Engineer: The target is a cyclic nucleotide-binding protein from the Rhizobium/Agrobacterium group: MLLREEVELLRNIPYFNRVDPCKLKLLAFASHRISYEPGDMIFAQGDVPEATFVLLSGNVRLTASSPCGRCETTQAEPNSMLGEMCLLSDQPRAMTATALTNVEALKIGRDCLLRLVSDNPRMSFEISRVLAETLRDRIGGLGKRFSQEAIL

The starting minibinder is: ESLVKTVLRDLIRDMRRLRRNGNPFEYRIALMLFSPLYSSHNISLEDVFRDLDDDEDNEEIMEDIREYLRRLRSNPEYQERQERIYRLFYV

Predicted complex (target, then binder):
């Protein structure tokens, strides 16, 4: 069945690896497999976040420009989730995502994801745990990367 | 909304740890991360703390959050720092 492959891909993602297979089938059913070619834009800085993406293969470049002209660049790797934090904060996309290679992704709609999570307390708990861990890790990582003057 | 409140409560638990024996710099970063989640949703700070386990630092953390939010509204330097943190953390 088509959903079996997608369920297995979702189980490789920390957000979903402890979620009930039945719920993963629902999530996979609501998601869409999308391919991008090098140079294709996946989403733009400032966009209203409508979806999050599970990167199945390929590499994505994340770039941002600030009002002072600074550009920030980082990279997203396969088997990771992309754009999920903007869904949580409900604020515009912080960065532009551009395919560096051929990219395969599962596109998961914002409304479908949030509704499914809202209806399923155990799923909500598992996802919130991973989100909190992600924020904790980023706090530690930022403390190592930047001097106090650069932030404060 | 329920998801956001849960994440905010976990962030407060991290702030307790950072306040007691962590890097003060990381504590300030945690305060900055609190704002985008809190401000984007119609969430009361009282509701977030109501269902949180009791801790001697809760009152001080709540006051630190209120002070940060106050400064954010009135101080362009804080707004600039907030936007920078947002770009680095909220993809």
């Amino acid at each position: 069945m088509l959903l079996r492959e997608e369920v297995e891909l979702l189980r490789n993602i920390p957000y979903f690896n402890r979620v009930d297979p039945c719920k993963l089938k629902l999530l996979a059913f609501a998601s869409h497999r999308i391919s991008y070619e090098p140079g294709d834009m996946i989403f733009a800085q400032g966009d209203v976040p409508e979806a999050t993406f599970v990167l199945l293969s390929g590499n994505v470049r994340l770039t941002a420009s600030s009002p002072c002209g600074r550009c920030e660049t980082t990279q997203a790797e396969p088997n990771s989730m992309l754009g999920e934090m903007c869904l949580l904060s409900d604020q515009p996309r912080a960065m532009t995502a551009t395919a560096l290679t051929n990219v395969e992704a599962l596109k998961i709609g914002r409304d479908c994801l949030l509704r499914l999570v809202s209806d399923n307390p155990r799923m909500s708990f598992e996802i919130s745990r991973v989100l909190a861990e992600t924020l904790r890790d980023r706090i530690g990582g930022l403390g190592k990367r930047f001097s106090q003057e650069a932030i404060l | 909304e329920s998801l956001v409140k849960t994440v905010l409560r976990d962030l407060i638990r991290d702030m307790r740890r950072l306040r007691r024996n962590g890097n003060p710099f990381e504590y300030r970063i945690a305060l900055m991360l609190f704002s985008p989640l809190y401000s984007s949703h119609n969430i009361s700070l009282e509701d977030v703390f109501r269902d949180l386990d009791d801790d001697e630092d809760n009152e001080e953390i709540m006051e630190d959050i209120r002070e940060y939010l106050r400064r954010l509204r009135s101080n362009p330097e804080y707004q600039e720092r907030q936007e920078r943190i947002y770009r680095l953390f909220y993809v």

Where do they meet?

Analyst: Binder helices 1, 2 and 5 lie against the target's long helix, from Ser128 to Phe146, and a neighboring patch around Met85, Leu88 and Ser89. Every structure and outcome here is computed, with no binding measurements behind it.

Engineer: What does p.Asp14Gln + p.Arg81Trp do to the binder?

Analyst: Asp14 forms a salt bridge with target Arg136, and Arg81 touches target Ile151. The pair ranks worse and is dropped. Trp81 reaches target Phe146, Ile151 and Leu152, but neutral Gln14 loses the salt bridge, which may outweigh that gain.

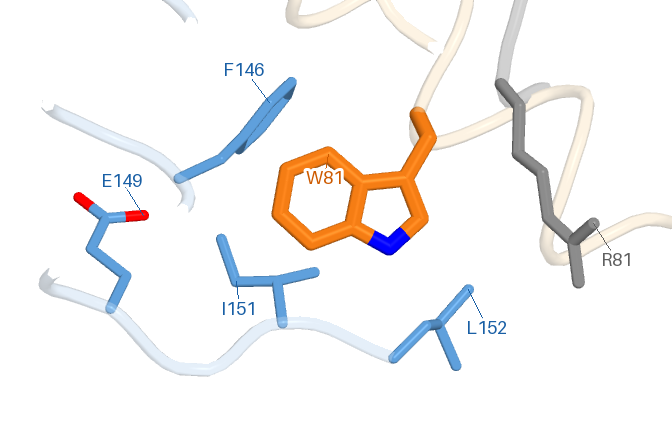
The p.Arg81Trp substitution near target Phe146, Ile151 and Leu152, with the old side chain gray, the new one orange and target residues blue. Each close-up shows one of several predicted models, with close polar atoms joined by dashes; the discussion ignores those that don't recur across predictions.

Engineer: And p.Ala30Glu + p.Val91Thr?

Analyst: Ala30 grazes target Ile139, while Val91 rests on target Leu62. The variant ranks far worse, so the parent stays. No reliable complex emerges. Both substitutions put polar groups beside hydrophobic residues, and either could be responsible.

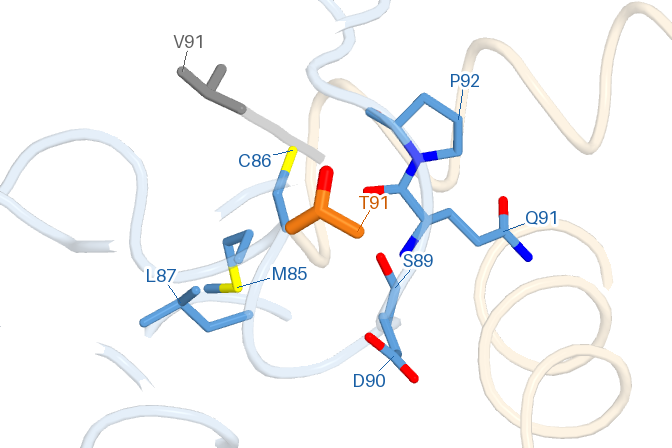
The p.Val91Thr substitution, overlaid on the parent's pose, near target Met85, Leu87 and Ser89.

Engineer: What about p.Arg87Gln alone?

Analyst: Arg87, in helix 5, contacts target Ser66. Predicted binding is greatly reduced, and the step is discarded. The binder's placement becomes uncertain. Target Glu72 is nearby, so losing the positive charge may matter.

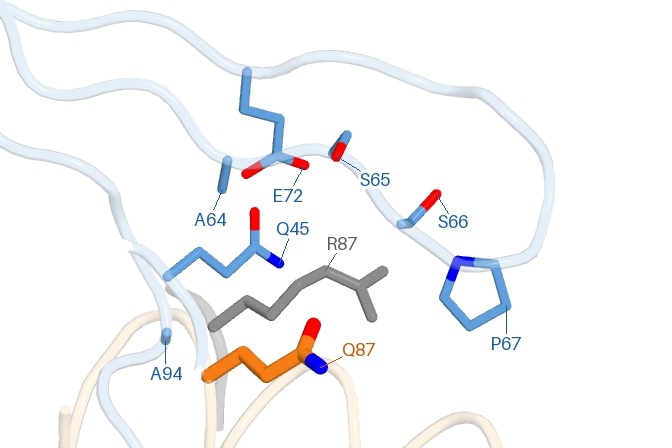
The p.Arg87Gln substitution near target Ser66, Pro67 and Glu72.

Engineer: How does p.Val7Gln fare?

Analyst: Val7, in helix 1, sits against target Leu88, Ser128 and Leu131. Glutamine is far inferior by the score and is not kept. There is no dependable structure, but a polar amide probably fits poorly between those leucines.

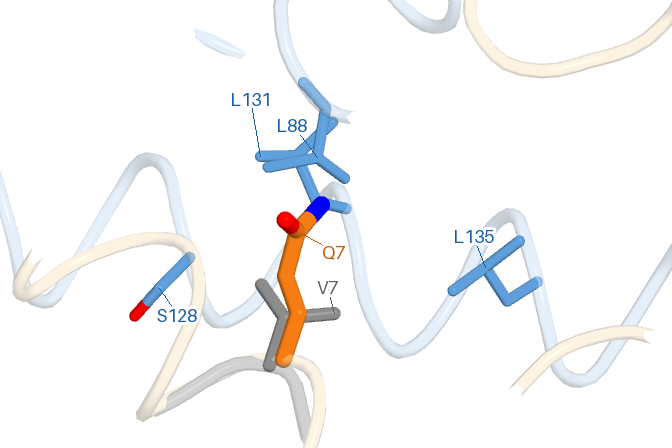
The p.Val7Gln substitution, overlaid on the parent's pose, near target Leu88, Ser128 and Leu131.

Engineer: What happens with p.Tyr90Phe?

Analyst: Tyr90, in the binder's terminal loop, touches target Met85 and Ser89. Predicted binding is improved, making this the parent. Phe90 keeps the Met85 contact. Removing the hydroxyl plausibly suits these nonpolar surroundings, even though a few contacts elsewhere disappear.

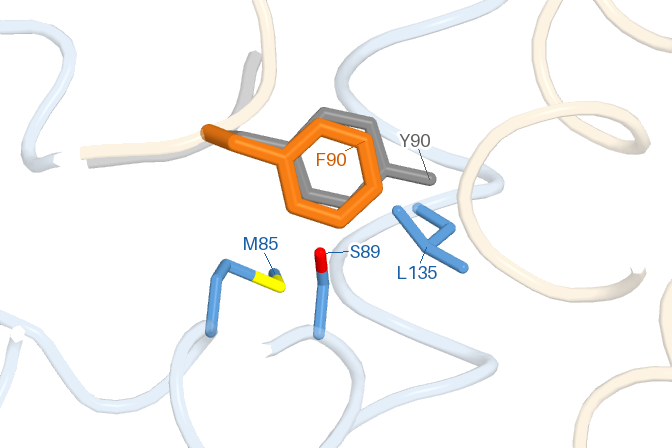
The p.Tyr90Phe substitution near target Met85, Ser89 and Leu135.

Engineer: And p.Phe25Tyr + p.Leu33Phe?

Analyst: In helix 2, Phe25 meets target Ser147 and Leu33 meets target Ile139. Predicted binding is essentially unchanged, and the parent stands. Tyr25 adds target Leu152, while Phe33 shifts to target Leu135. The extra bulk seems tolerated without net benefit.

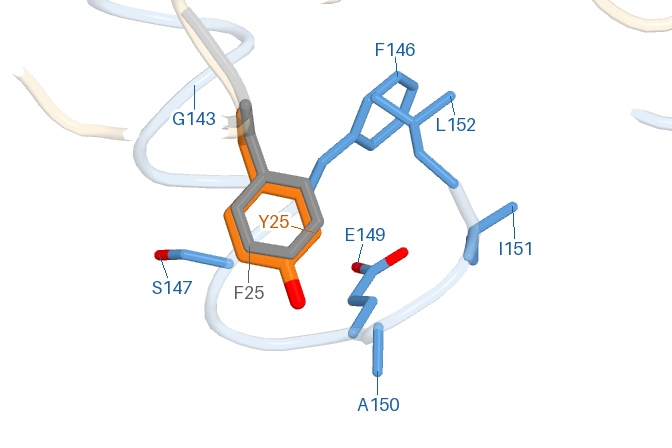
The p.Phe25Tyr substitution near target Phe146, Ser147 and Leu152.

Engineer: What comes of p.Leu11Glu + p.Glu26Asp + p.Ala30Met + p.Arg87Met?

Analyst: Leu11 and Ala30 brush target Ile139, Glu26 contacts target Ile139 and Gly140, and Arg87 now touches target Pro67. The set is computed to be strongly unfavorable and is dropped. Its docking is unresolved. Placing an acid near Ile139 and again removing Arg87's charge are possible causes, neither isolated here.

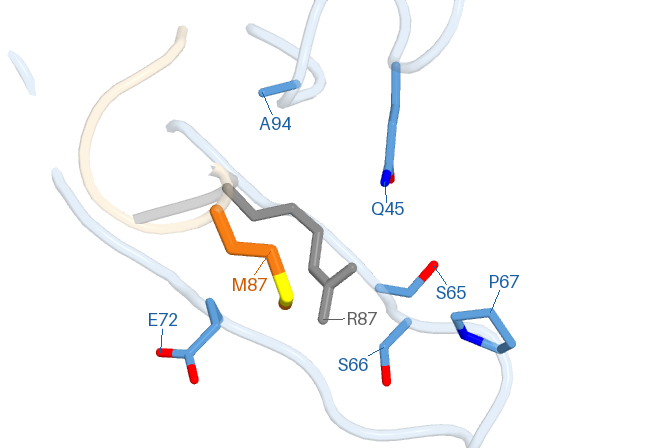
The p.Arg87Met substitution near target Ser66, Pro67 and Glu72.

Engineer: How about p.Phe89Val + p.Phe90Leu?

Analyst: Phe89 lies against target Arg138, Ile139 and Leu142, with a backbone hydrogen bond to Arg138. Phe90 touches target Met85. This ranks worse, so both rings stay. Val89 keeps the hydrogen bond but loses Ile139 and Leu142, while Leu90 still reaches Met85. The smaller side chains probably underfill the site.

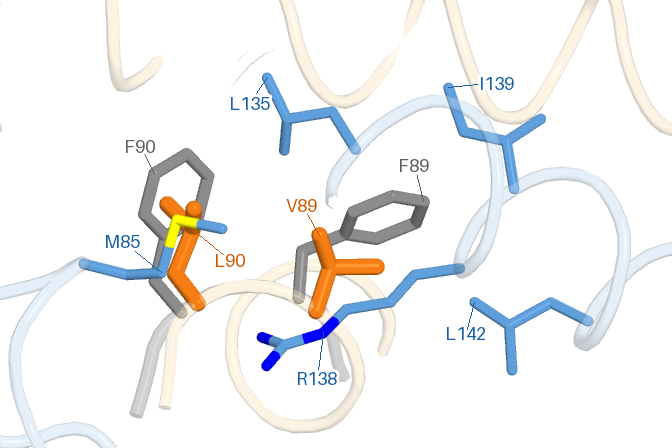
The p.Phe89Val + p.Phe90Leu substitutions near target Met85, Arg138, Ile139 and Leu142.

Engineer: And p.Val7Ile + p.Ile29Trp + p.Tyr86Ser + p.Phe90Trp?

Analyst: On the target, Val7 touches Leu88 and Ser128, Ile29 touches Ile139 and Leu142, Tyr86 touches Gln91, and Phe90 touches Met85. Predicted binding is sharply reduced, leaving the parent in place. No trustworthy arrangement is found. The tryptophans may crowd the interface, though the other substitutions could contribute.

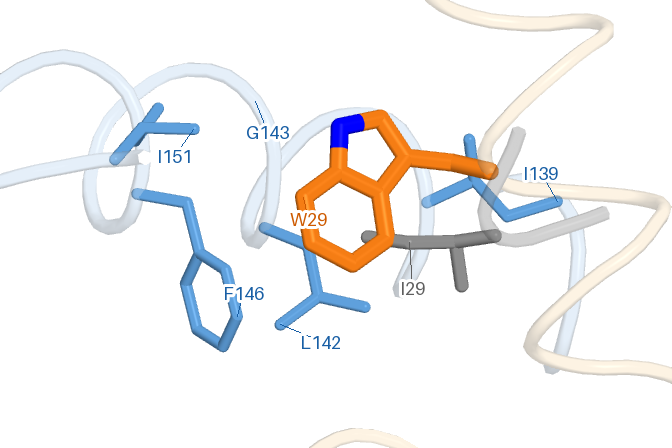
The p.Ile29Trp substitution near target Ile139, Leu142 and Phe146.

Engineer: What does p.Arg84Tyr + p.Phe90Asp give?

Analyst: Arg84 just reaches target Glu149, and Phe90 rests on target Met85. The pair is much inferior by the score and is set aside. The model cannot settle on a complex. Burying a carboxylate beside Met85 is likely costly, and losing a positive charge near Glu149 may add to that.

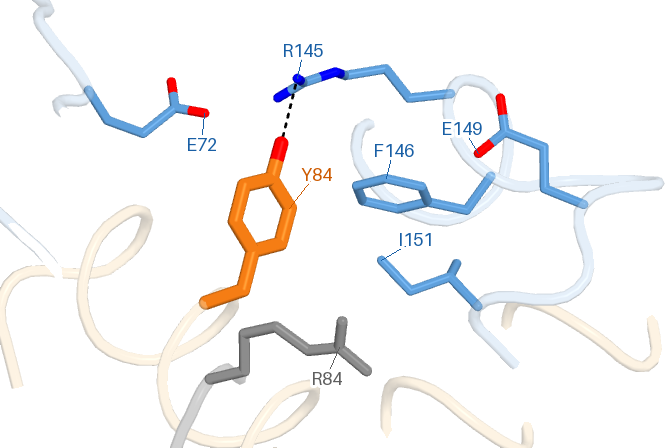
The p.Arg84Tyr substitution near target Arg145, Phe146 and Glu149.

Engineer: What about p.Leu37Ile?

Analyst: Leu37, in helix 2, contacts target Leu88. The substitution is computed to be favorable and joins the parent. Ile37 keeps that partner, while binder Phe25 and Arg28 gain contacts toward the target's C-terminus. Different branching may reseat the helix, but the local contacts do not explain the gain.

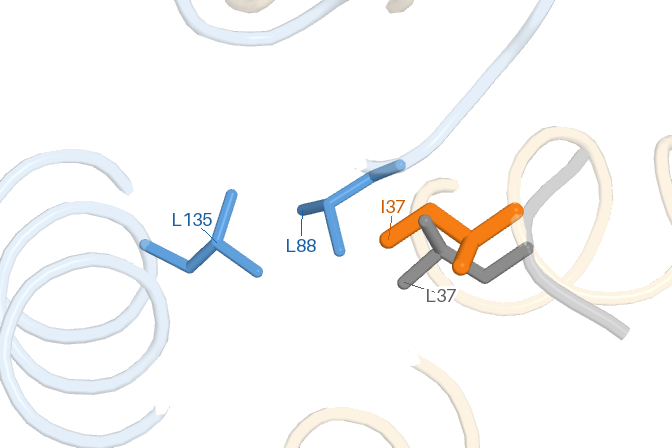
The p.Leu37Ile substitution near target Leu88 and Leu135.

Engineer: And p.Phe90Gln?

Analyst: Phe90 still sits on target Met85. This step ranks far worse and is not carried forward. Gln90 contacts target Met95 instead. Together with the gain from removing tyrosine's hydroxyl, this suggests the position prefers a nonpolar side chain.

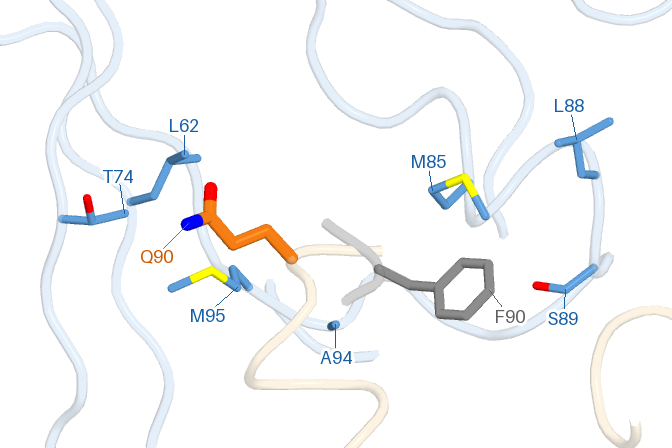
The p.Phe90Gln substitution near target Met85, Ala94 and Met95.

Engineer: How does p.Ile29Thr + p.Tyr86His do?

Analyst: Ile29 touches target Ile139 and Leu142, and Tyr86 touches target Gln91 and Ala94. The result is superior by the score and becomes the parent. Thr29 retains only Ile139. His86 keeps both partners and adds a hydrogen bond to the backbone of target Pro92, while binder Phe90 gains a backbone hydrogen bond with target Ala94. The smaller ring may let this end sit closer, although the two substitutions cannot be credited separately.

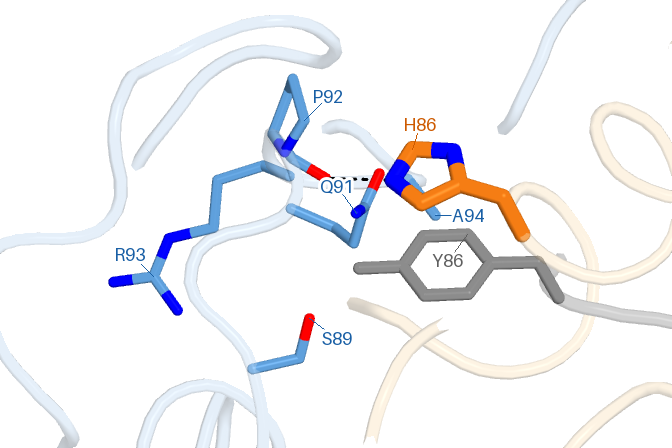
The p.Tyr86His substitution near target Gln91, Pro92 and Ala94.

Engineer: What does p.Glu63Arg do?

Analyst: Glu63, in helix 4, has no lasting contact with the target. The variant ranks about level with the parent, which is retained. Arg63 finds no steady partner either, so the charge reversal is probably too remote to matter.

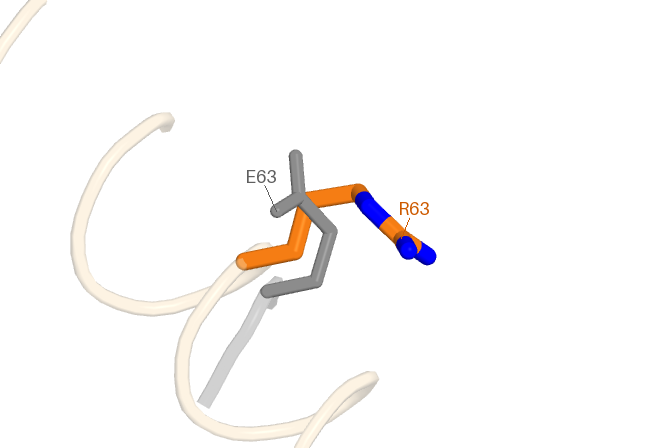
The p.Glu63Arg substitution, with no target residue close enough to draw.

Engineer: And p.Thr6Ser + p.Leu18Tyr + p.Phe25Gly + p.Pro36Leu?

Analyst: On the target, Thr6 touches Ser128, Leu18 skims Ile139, and Phe25 meets Gly143, Phe146 and Leu152. Pro36 touches target Gln91 and makes a backbone hydrogen bond to target Ser89. Predicted binding is improved, and all four are kept. Ser6 hydrogen-bonds to Ser128, Tyr18 lies more fully against Ile139, and Leu36 keeps Gln91, while Gly25 makes only glancing contacts. The new contacts may offset the lost ring, and replacing proline may steady helix 2, but no single effect is isolated.

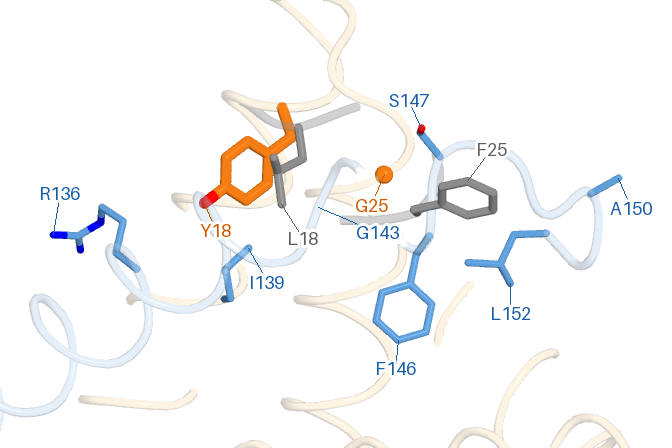
The p.Phe25Gly + p.Leu18Tyr substitutions near target Arg136, Ile139, Gly143 and Phe146.

Engineer: Which design is best overall?

Analyst: That one, which ranks far better than the start and has a confidently predicted interface: ESLVKSVLRDLIRDMRRYRRNGNPGEYRTALMLFSLIYSSHNISLEDVFRDLDDDEDNEEIMEDIREYLRRLRSNPEYQERQERIHRLFFV

It carries p.Thr6Ser + p.Leu18Tyr + p.Phe25Gly + p.Ile29Thr + p.Pro36Leu + p.Leu37Ile + p.Tyr86His + p.Tyr90Phe.

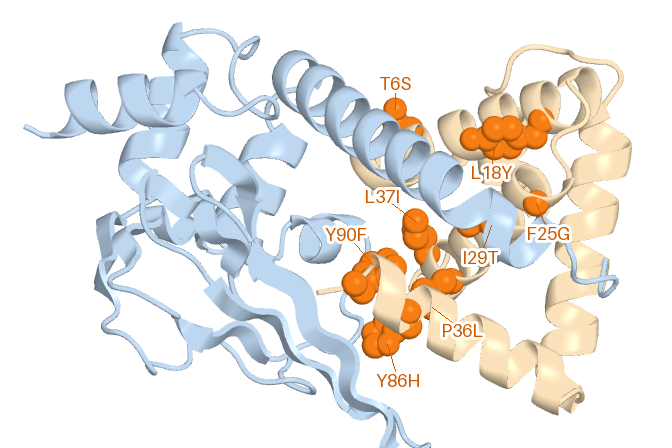
The final complex, with the target pale blue, the binder pale orange and side chains that differ from the start as orange spheres.

Engineer: So what does this target want from a binder?

Analyst: The predictions favor a nonpolar core: binder Val7 and Ile37 against target Leu88, and Phe90 against target Met85. They also favor keeping binder Phe89 against target Ile139 and Leu142, and Val91 against target Leu62, though those two are changed only in combinations.

Around that core, they favor Arg87, which pairs with target Glu72 in the final model. Less certainly, they support binder Asp14 opposite target Arg136, Arg84 opposite target Glu149, and His86 bonded to the backbone of target Pro92. Binder position 25 can do without a ring in the final combination.

They argue against polar side chains at binder positions 7 and 90, removing the charge at 87, shrinking both terminal phenylalanines, and introducing several bulky residues at once.